Reshaping a nanobody against ribosome-binding factor A

The target, ribosome-binding factor A from a Rhodothermaceae bacterium: MSVRTQRVAKLMHREIAGILAREFPDKSMVTVIGARVTRDLSIAYVDVSILVDSTEERQDIFDTLVEHSAAIRKLLAQRIRHQMRAVPSIRFSLDNSQETGRKIDLLLDRIKEQKNNK

The starting nanobody: QVQLVESGGGSVQAGGSLRLSCAASGYTSSIAVVGWFRQAPGKEREGVAALNTGDGSTYYADSVKGRFTVSLDNAKNTVYLQMNSLKPEDTALYYCAARFLFLGLNTDEEEYKYWGQGTQVTVSA

Modelled complex:
């Protein structure tokens, strides 16, 4: 991993996070967890977390984000045209790690409630 | 999933006023933009107004600027279109529509994911 690809990945993370914070009604609803780029800088892989109550809503929001990835890339190009002449295509992935933690918390609450009922 | 239901349409004489409502249900907190569209008989559907639900910014088509006002009541999950100084040319079936991403404030109908069934507005001379 070159210093250049690491610098571009950091730029992608920061700038895409800024764009997504403005694209949703609640800036904390979608979070960029991480970003990486291909060696030729043609593709940016961007992991996002979507903090909403239901799995169905989370998937619908993610699908909408994927459907508009070209529009997001256009916004990215406007922000970084001074720093890069060729802007990577964006590939979004959904990070489910926060949902796993929520499921663990719910399980722990049920165990605690069972003890109290005895 | 989001459901939108328009209401408030009706018949009015030129110069009159009407207020349309767009009641939203489902994932309403995720809606970034609500747009109003209209379709007159024999014409293509056209954008009328749009509202950013986050910061309250608005867009209006030139044909309705100064006469129509869009607003949001978050407590009721309802967007309103106040139509003043109505003209016969405003006669149309009016739709509200919603999308999850801001993408700039516009009325490009292909960007709107959820649509109401429409409410008729008729303005007589």
């Amino acid at each position: 991993m070159s210093v250049r690809t690491q610098r571009v990945a950091k730029l992608m993370h920061r700038e895409i996070a800024g764009i997504l914070a403005r694209e949703f009604p609640d800036k904390s609803m979608v979070t960029v967890i991480g970003a990486r780029v291909t060696r030729d800088l043609s593709i940016a892989y961007v992991d996002v977390s979507i903090l909403v109550d239901s799995t169905e809503e989370r998937q619908d929001i993610f699908d909408t984000l994927v459907e508009h990835s070209a529009a997001i890339r256009k916004l990215l190009a406007q922000r970084i045209r001074h720093q890069m002449r060729a802007v990577p295509s964006i590939r979004f992935s959904l990070d489910n790690s926060q949902e796993t933690g929520r499921k663990i918390d719910l399980l722990l609450d049920r165990i605690k409630e069972q003890k109290n009922n005895k | 999933q989001v459901q939108l239901v328009e209401s408030g349409g009706g018949s009015v004489q030129a110069g009159g006023s009407l207020r349309l409502s767009c009641a939203a249900s489902g994932y309403t907190s995720s809606i970034a933009v609500v747009g109003w569209f209209r379709q007159a008989p024999g014409k293509e559907r056209e954008g009328v107004a749009a509202l950013n639900t986050g910061d309250g910014s608005t867009y209006y088509a030139d044909s309705v600027k100064g006469r129509f006002t869009v607003s949001l009541d978050n407590a009721k999950n309802t967007v309103y279109l106040q139509m003043n100084s109505l003209k016969p040319e405003d006669t149309a079936l009016y739709y509200c529509a919603a999308r999850f991403l801001f993408l700039g404030l516009n009325t490009d109908e292909e960007e709107y994911k959820y649509w109401g069934q429409g409410t008729q507005v008729t303005v007589s001379a």

The site combines the target's Glu23, Phe24 and Pro25 with a helical surface running from acidic Glu56, Glu57 and Asp60 to Thr64 and His68. The nanobody meets it mainly through its CDR1 and CDR3 loops. All structures are predicted, and each effect comes from comparing computed interface scores, not from measurement. Every mutant carries substitutions in the template, the best nanobody so far.

What happens with Y27R in CDR1, where tyrosine hydrogen-bonds to target Glu56 and lies against Glu57 and Asp60? Computed binding goes down. Arginine only grazes target Asp60, and binder Ser30 and Phe100 lose contacts, although binder Lys113 gains a salt bridge to target Glu67. Positive charge apparently cannot replace the ring's packing, even on an acidic patch.

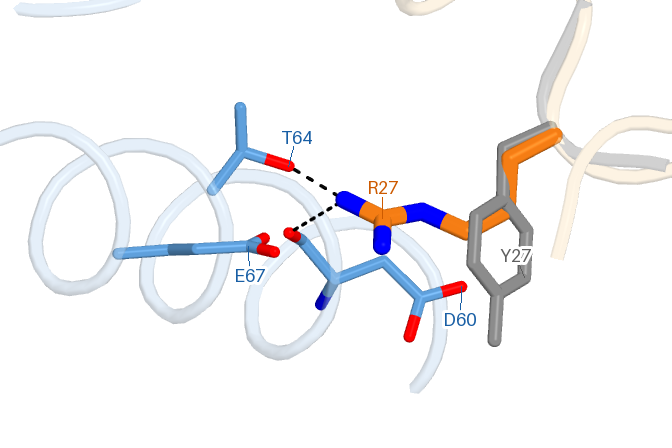
Y27R with target Asp60, Thr64 and Glu67, the old binder overlaid on the new pose (old side chain gray, new orange, target blue). Each close-up shows one of several predicted models, with close polar atoms joined by dashes; the discussion ignores those that don't recur across predictions.

How does L101M fare in CDR3, where leucine touches target Glu23, Phe24, Thr64 and His68? It is predicted to be helpful, and this mutant becomes the template. Methionine trades the contact with target His68 for one with Ile72. Its longer, flexible chain probably reaches further into this largely hydrophobic pocket.

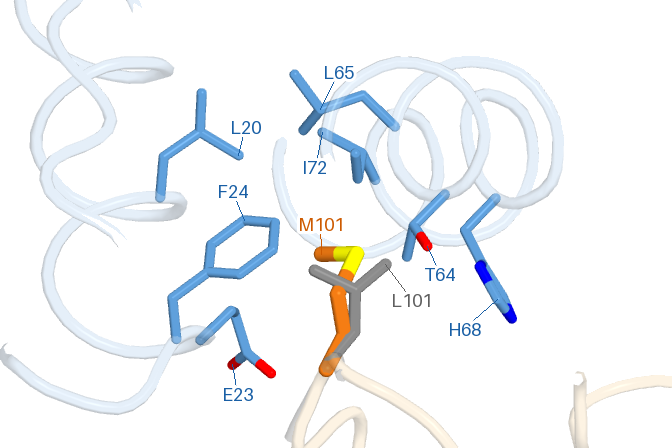
L101M among target Glu23, Phe24, Thr64, His68 and Ile72.

What does F102L do, removing a ring that rests on target Glu23, Phe24 and Pro25? Computed binding hardly changes, so the template stays. Leucine touches only target Glu23 but keeps the backbone-to-backbone hydrogen bond with it, suggesting that the main chain matters more than the ring.

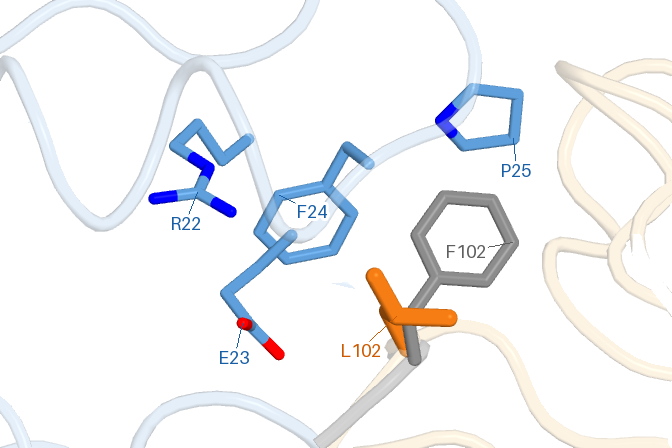
F102L beside target Glu23, Phe24 and Pro25.

What follows from Y27N, A32D, E111L and K113Y together? In the template, Tyr27 contacts target Glu57 and Asp60, Ala32 target Pro25, and Lys113 target Asp60, while Glu111 grazes target His68. The mutant is far inferior by the score and cannot be reliably placed on the target. Losing the Tyr27 ring or putting a charge against proline could be responsible, but neither is isolated.

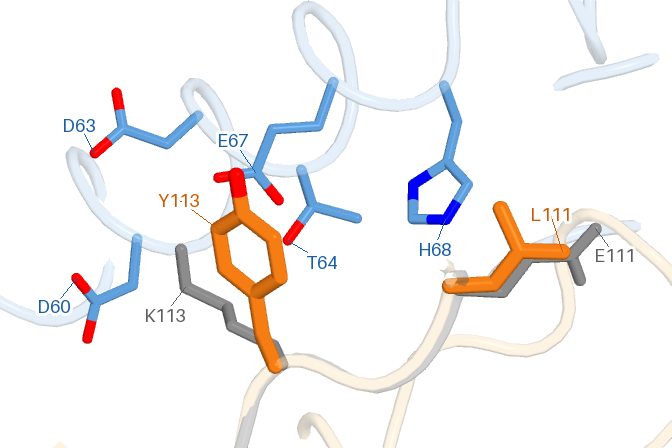
K113Y and E111L, overlaid on the earlier pose, with target Asp60, Thr64 and His68.

Does F102N matter, with a polar amide replacing the ring against target Glu23, Phe24 and Pro25? It is predicted to be harmless, with no gain, and is not kept. Asparagine contacts only target Glu23 and a few contacts elsewhere lapse, but the backbone pairing survives, which likely explains the tolerance.

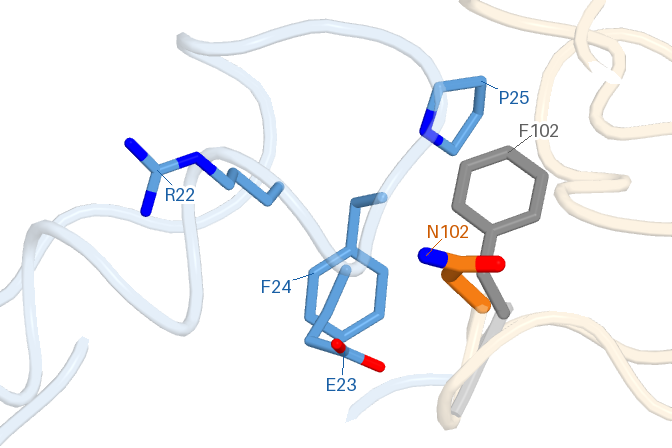
F102N beside target Glu23, Phe24 and Pro25.

What about G54R, F100H and E111L? The binder's Gly54, in CDR2, has no stable contact, its Phe100 lies against target Asp60 and Ile61, and its Glu111 skims target His68. Computed binding goes up, and all three enter the template. Arginine hydrogen-bonds to the target backbone at Ala21 and Phe24 and leans on Pro25, histidine retains target Ile61, and leucine stays peripheral. The added CDR2 foothold may help, though the credit cannot be divided.

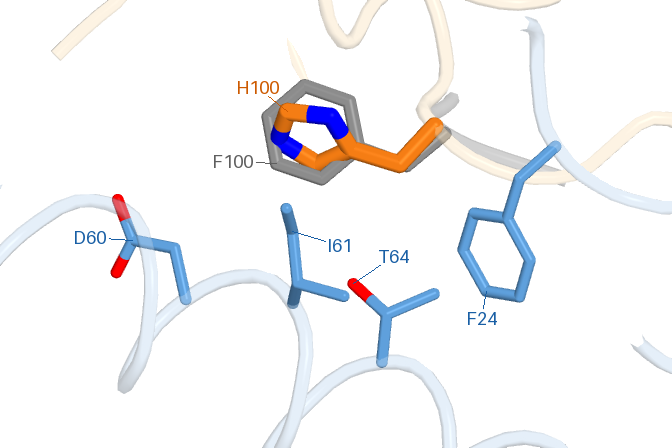
F100H with target Phe24, Asp60, Ile61 and Thor64.

How do S30G, F102L and L111S compare? Serine touches target Met29 and hydrogen-bonds to Glu57, phenylalanine pairs through its backbone with target Glu23, and leucine brushes target His68. The mutant is about level by the score, and the template stands. Glycine loses the hydrogen bond, while the other two positions keep their contacts, so the serine's bond seems dispensable here.

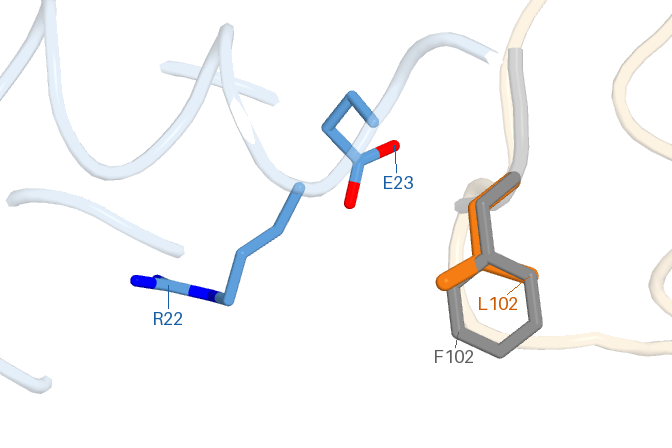
F102L next to target Arg22 and Glu23.

What comes of M101L, F102Y and L111E? Methionine now nestles among target Glu23, Phe24, Thr64, Leu65, His68 and Ile72, while phenylalanine holds target Glu23 and leucine skims His68. The combination is predicted to be harmful. Binder Leu101 reaches only target Phe24, Thr64 and His68, and contacts at the other two positions are unchanged. Poorer pocket filling is the likely cause, in line with L101M alone.

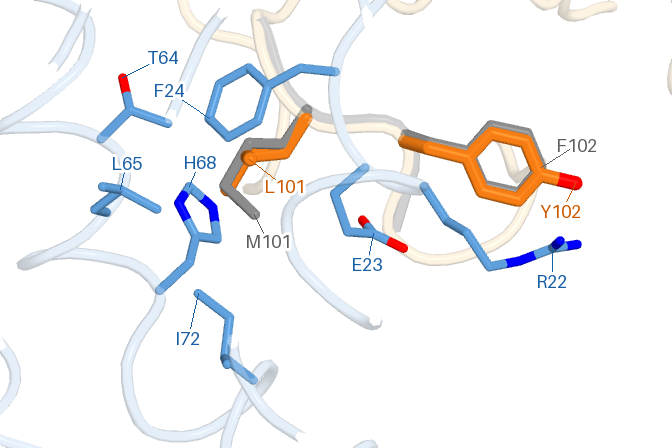
M101L and F102Y with target Glu23, Phe24, Leu65, His68 and Ile72.

What is the effect of L103Y, where leucine rests on target His68 and its backbone bonds to Glu23? Computed binding goes down sharply. Tyrosine keeps the bond but shifts onto target Ala71, and binder Met101 loses target Leu65 and His68. The larger ring probably disturbs the seating of CDR3.

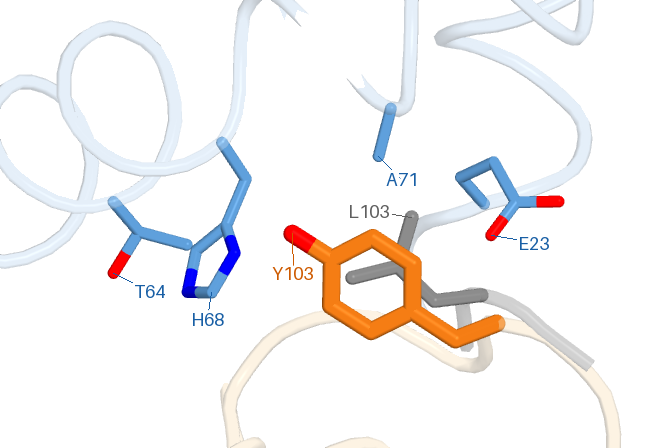
L103Y with target Glu23, His68 and Ala71.

How does S30E do, replacing the serine that touches target Met29 and bonds to Glu57? This mutant is inferior by the score. Glutamate still meets target Met29 but brings its negative charge close to Glu57, so repulsion is a plausible reason.

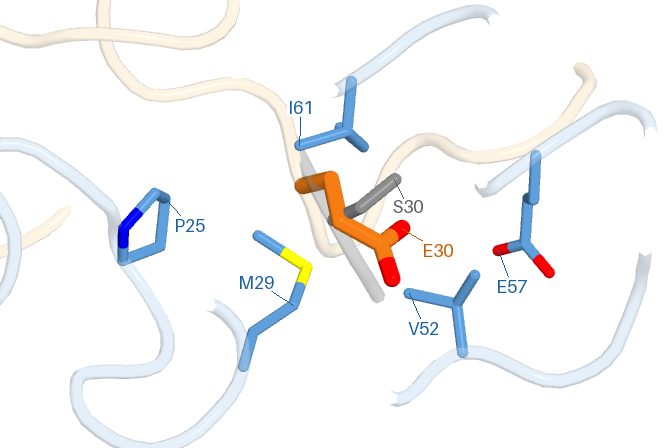
S30E near target Met29 and Glu57.

What if S30R, I31K, A32D and R54T are combined? Serine contacts target Met29 and Glu57, isoleucine grazes target Pro25, alanine and arginine rest on that proline, and arginine also bonds to the nearby target backbone. The set is predicted to be very harmful. No dependable arrangement of the complex emerges, so contacts offer no explanation, though three new charges in a row may unsettle CDR1.

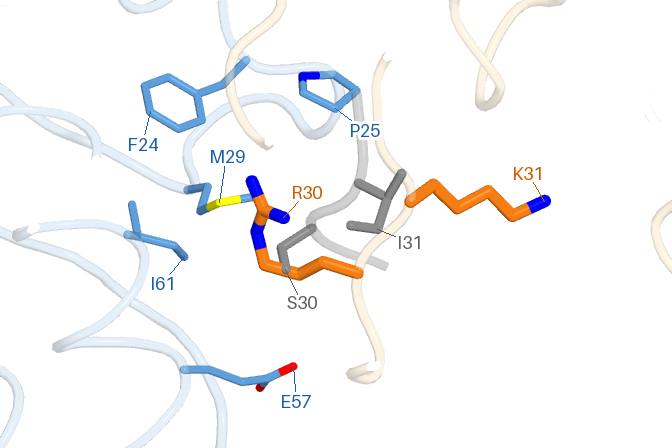
S30R and I31K with target Pro25, Met29 and Glu57.

Where do S30K, R54W and L103S lead? Serine meets target Met29 and Glu57, arginine target Ala21, Phe24 and Pro25, and leucine target Glu23 and His68. Computed binding goes far down. Yet lysine forms a salt bridge with target Glu57, tryptophan covers target Phe24 and Pro25, and the new serine hydrogen-bonds to target Glu23 and His68. These gains may not repay the loss of leucine's nonpolar contact, which L103Y also gives up, but no substitution is isolated.

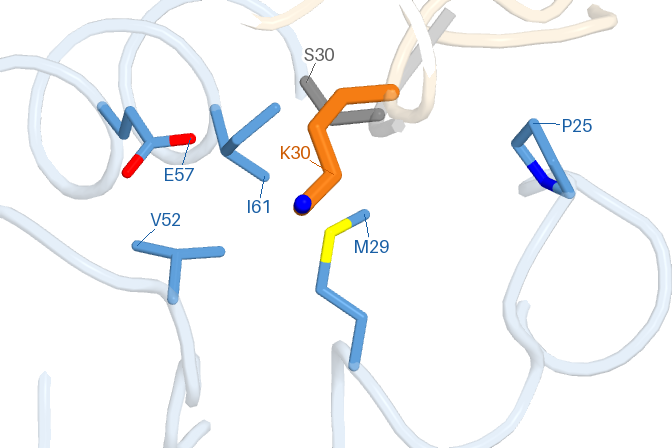
S30K with target Met29, Val52 and Glu57.

Does I31L make a difference, where isoleucine only brushes target Pro25? Computed binding holds steady, and the template is unchanged. Leucine makes the same glancing contact, as might be expected from its similar size and hydrophobicity.

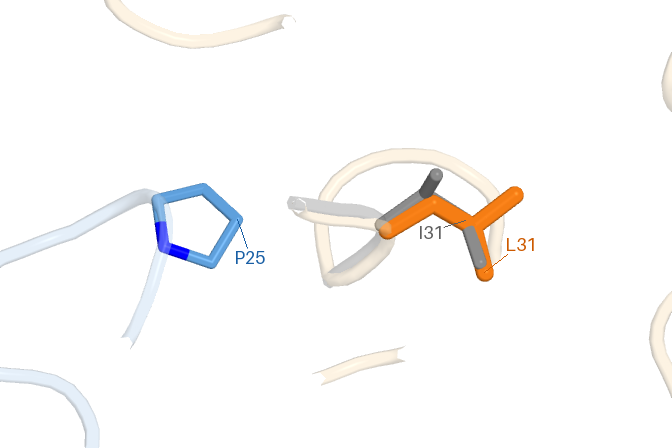
I31L beside target Pro25.

And I31L together with M101T and F102R? Isoleucine skims target Pro25, methionine fills the pocket between target Phe24 and Ile72, and phenylalanine pairs with target Glu23. By the score, the mutant is greatly inferior. Threonine retains only target Phe24 and a hydrogen bond to His68, while arginine keeps the backbone pairing but approaches the like charge of target Arg22. Since I31L alone is neutral, an underfilled pocket, repulsion or both seem responsible.

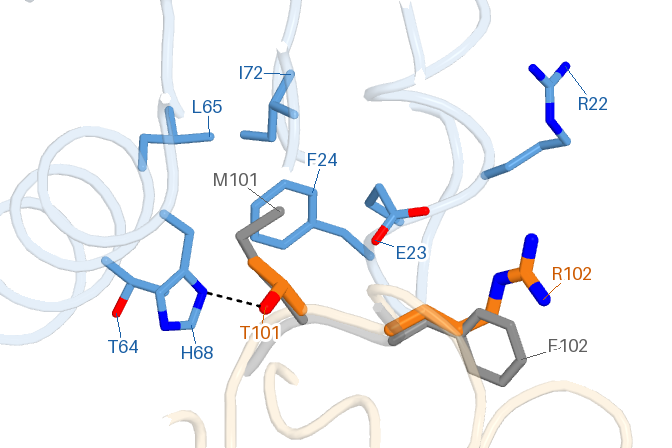
M101T and F102R with target Arg22, Glu23, Phe24, His68 and Ile72.

What results from R54V, F102N, L103N and K113S? Arginine holds the target around Phe24, phenylalanine and leucine bond to target Glu23, leucine also covers His68, and lysine lies against target Asp60. The mutant is predicted to be strongly harmful to binding, and its placement is too uncertain to read contacts. F102N is tolerated alone on an earlier template, so suspicion falls on the other three.

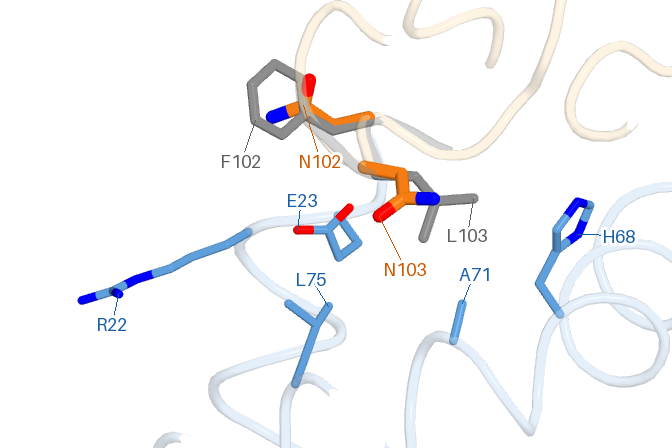
F102N and L103N with target Glu23, His68 and Ala71.

How do V34F, R54Q, F102L and E109P perform? Valine and glutamate have no lasting target contact, arginine bonds to target Ala21 and Phe24 and touches Pro25, and phenylalanine pairs with target Glu23. This mutant is superior by the score and becomes the template. Glutamine keeps only target Pro25, and leucine preserves the backbone pairing. Binder Ser29 gains target Lys27, and binder Ser30 moves from target Met29 to Ser28 and Ile61. The binder's Phe34 and Pro109 make no stable contact and may shape the loops, but the contacts do not reveal which substitution helps.

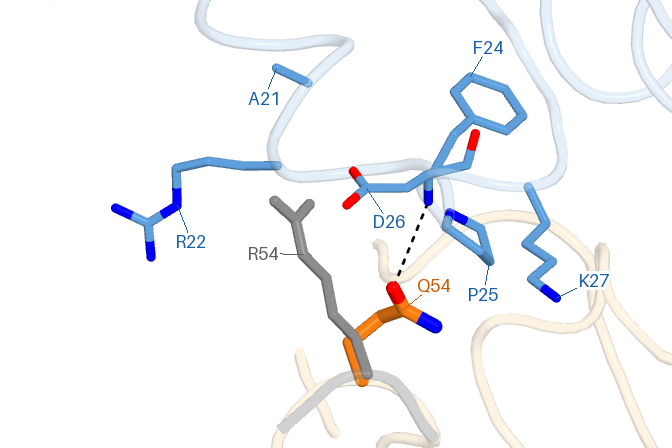
R54Q with target Ala21, Phe24 and Pro25.

What do Y27R, S30N, L102D and L111R bring? Tyrosine spans target Glu56, Glu57 and Asp60, serine meets target Ser28, Glu57 and Ile61, and the leucines respectively hold target Glu23 and graze His68. Computed binding goes down steeply. Binder Arg27 forms salt bridges with target Asp53 and Glu57, asparagine keeps the Glu57 bond, and binder Arg111 settles on target His68, but aspartate sits close to the like charge of target Glu23. That repulsion and the missing tyrosine ring probably outweigh the gains.

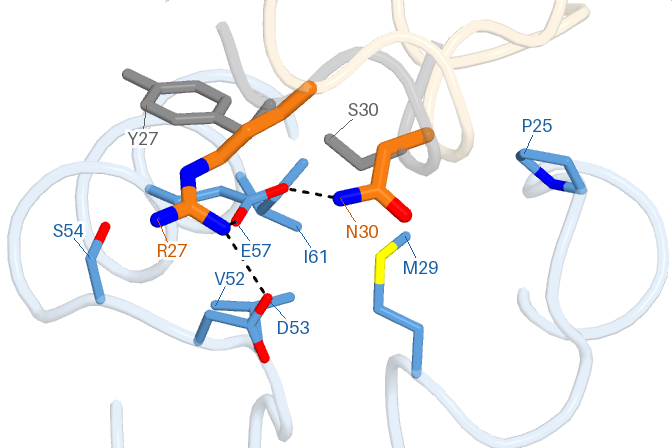
Y27R and S30N with target Met29, Asp53 and Glu57.

What does I31R change, given isoleucine's light contact with target Pro25? It is predicted to be highly harmful, and no trustworthy model of the complex results. So slight a contact does not explain this; isoleucine may instead support the fold of CDR1 in a way that leucine can and arginine cannot.

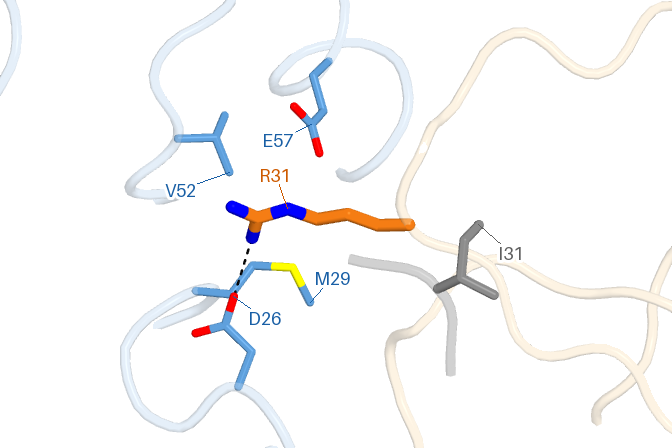
I31R with target Asp26, Met29, Val52 and Glu57.

The best design overall carries V34F, G54Q, F100H, L101M, F102L, E109P and E111L relative to the start. It is far superior by the score, and its interface is predicted with confidence.

Its sequence: QVQLVESGGGSVQAGGSLRLSCAASGYTSSIAVFGWFRQAPGKEREGVAALNTQDGSTYYADSVKGRFTVSLDNAKNTVYLQMNSLKPEDTALYYCAARHMLLGLNTDPELYKYWGQGTQVTVSA

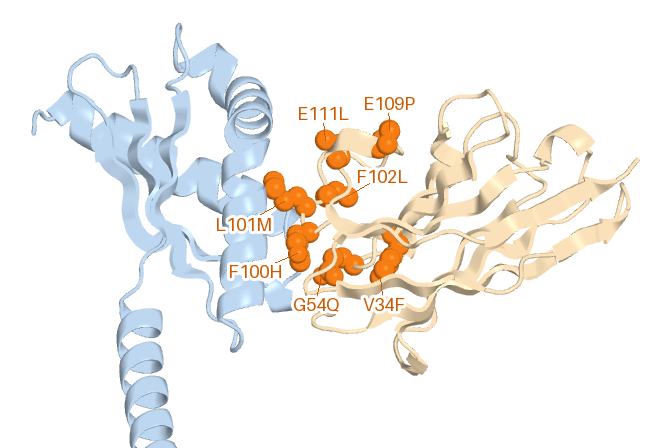
The final complex, target pale blue and binder pale orange, with side chains that differ from the start as orange spheres.

The predictions favor an interface centred on CDR3. Binder position 101 does best with a long, flexible, nonpolar methionine between target Phe24, Thr64, His68 and Ile72. Position 103 favors leucine against target His68, and position 100 carries a ring against target Ile61. Position 102 pairs with target Glu23 through its backbone and accepts phenylalanine, leucine or asparagine. In CDR1, the predictions favor tyrosine at 27 across the acidic helix, a small uncharged residue at 30 and an aliphatic one at 31. Alanine at 32 and glutamine or arginine at 54 cover target Pro25.

The predictions disfavor arginine at binder positions 27 and 31, glutamate at 30 and tyrosine at 103. Less certainly, since the evidence comes from combined substitutions, they also disfavor charges at 32 and 102 and small polar residues at 101 and 103. Although much of the site is acidic, computed binding appears to depend more on close packing than on added salt bridges.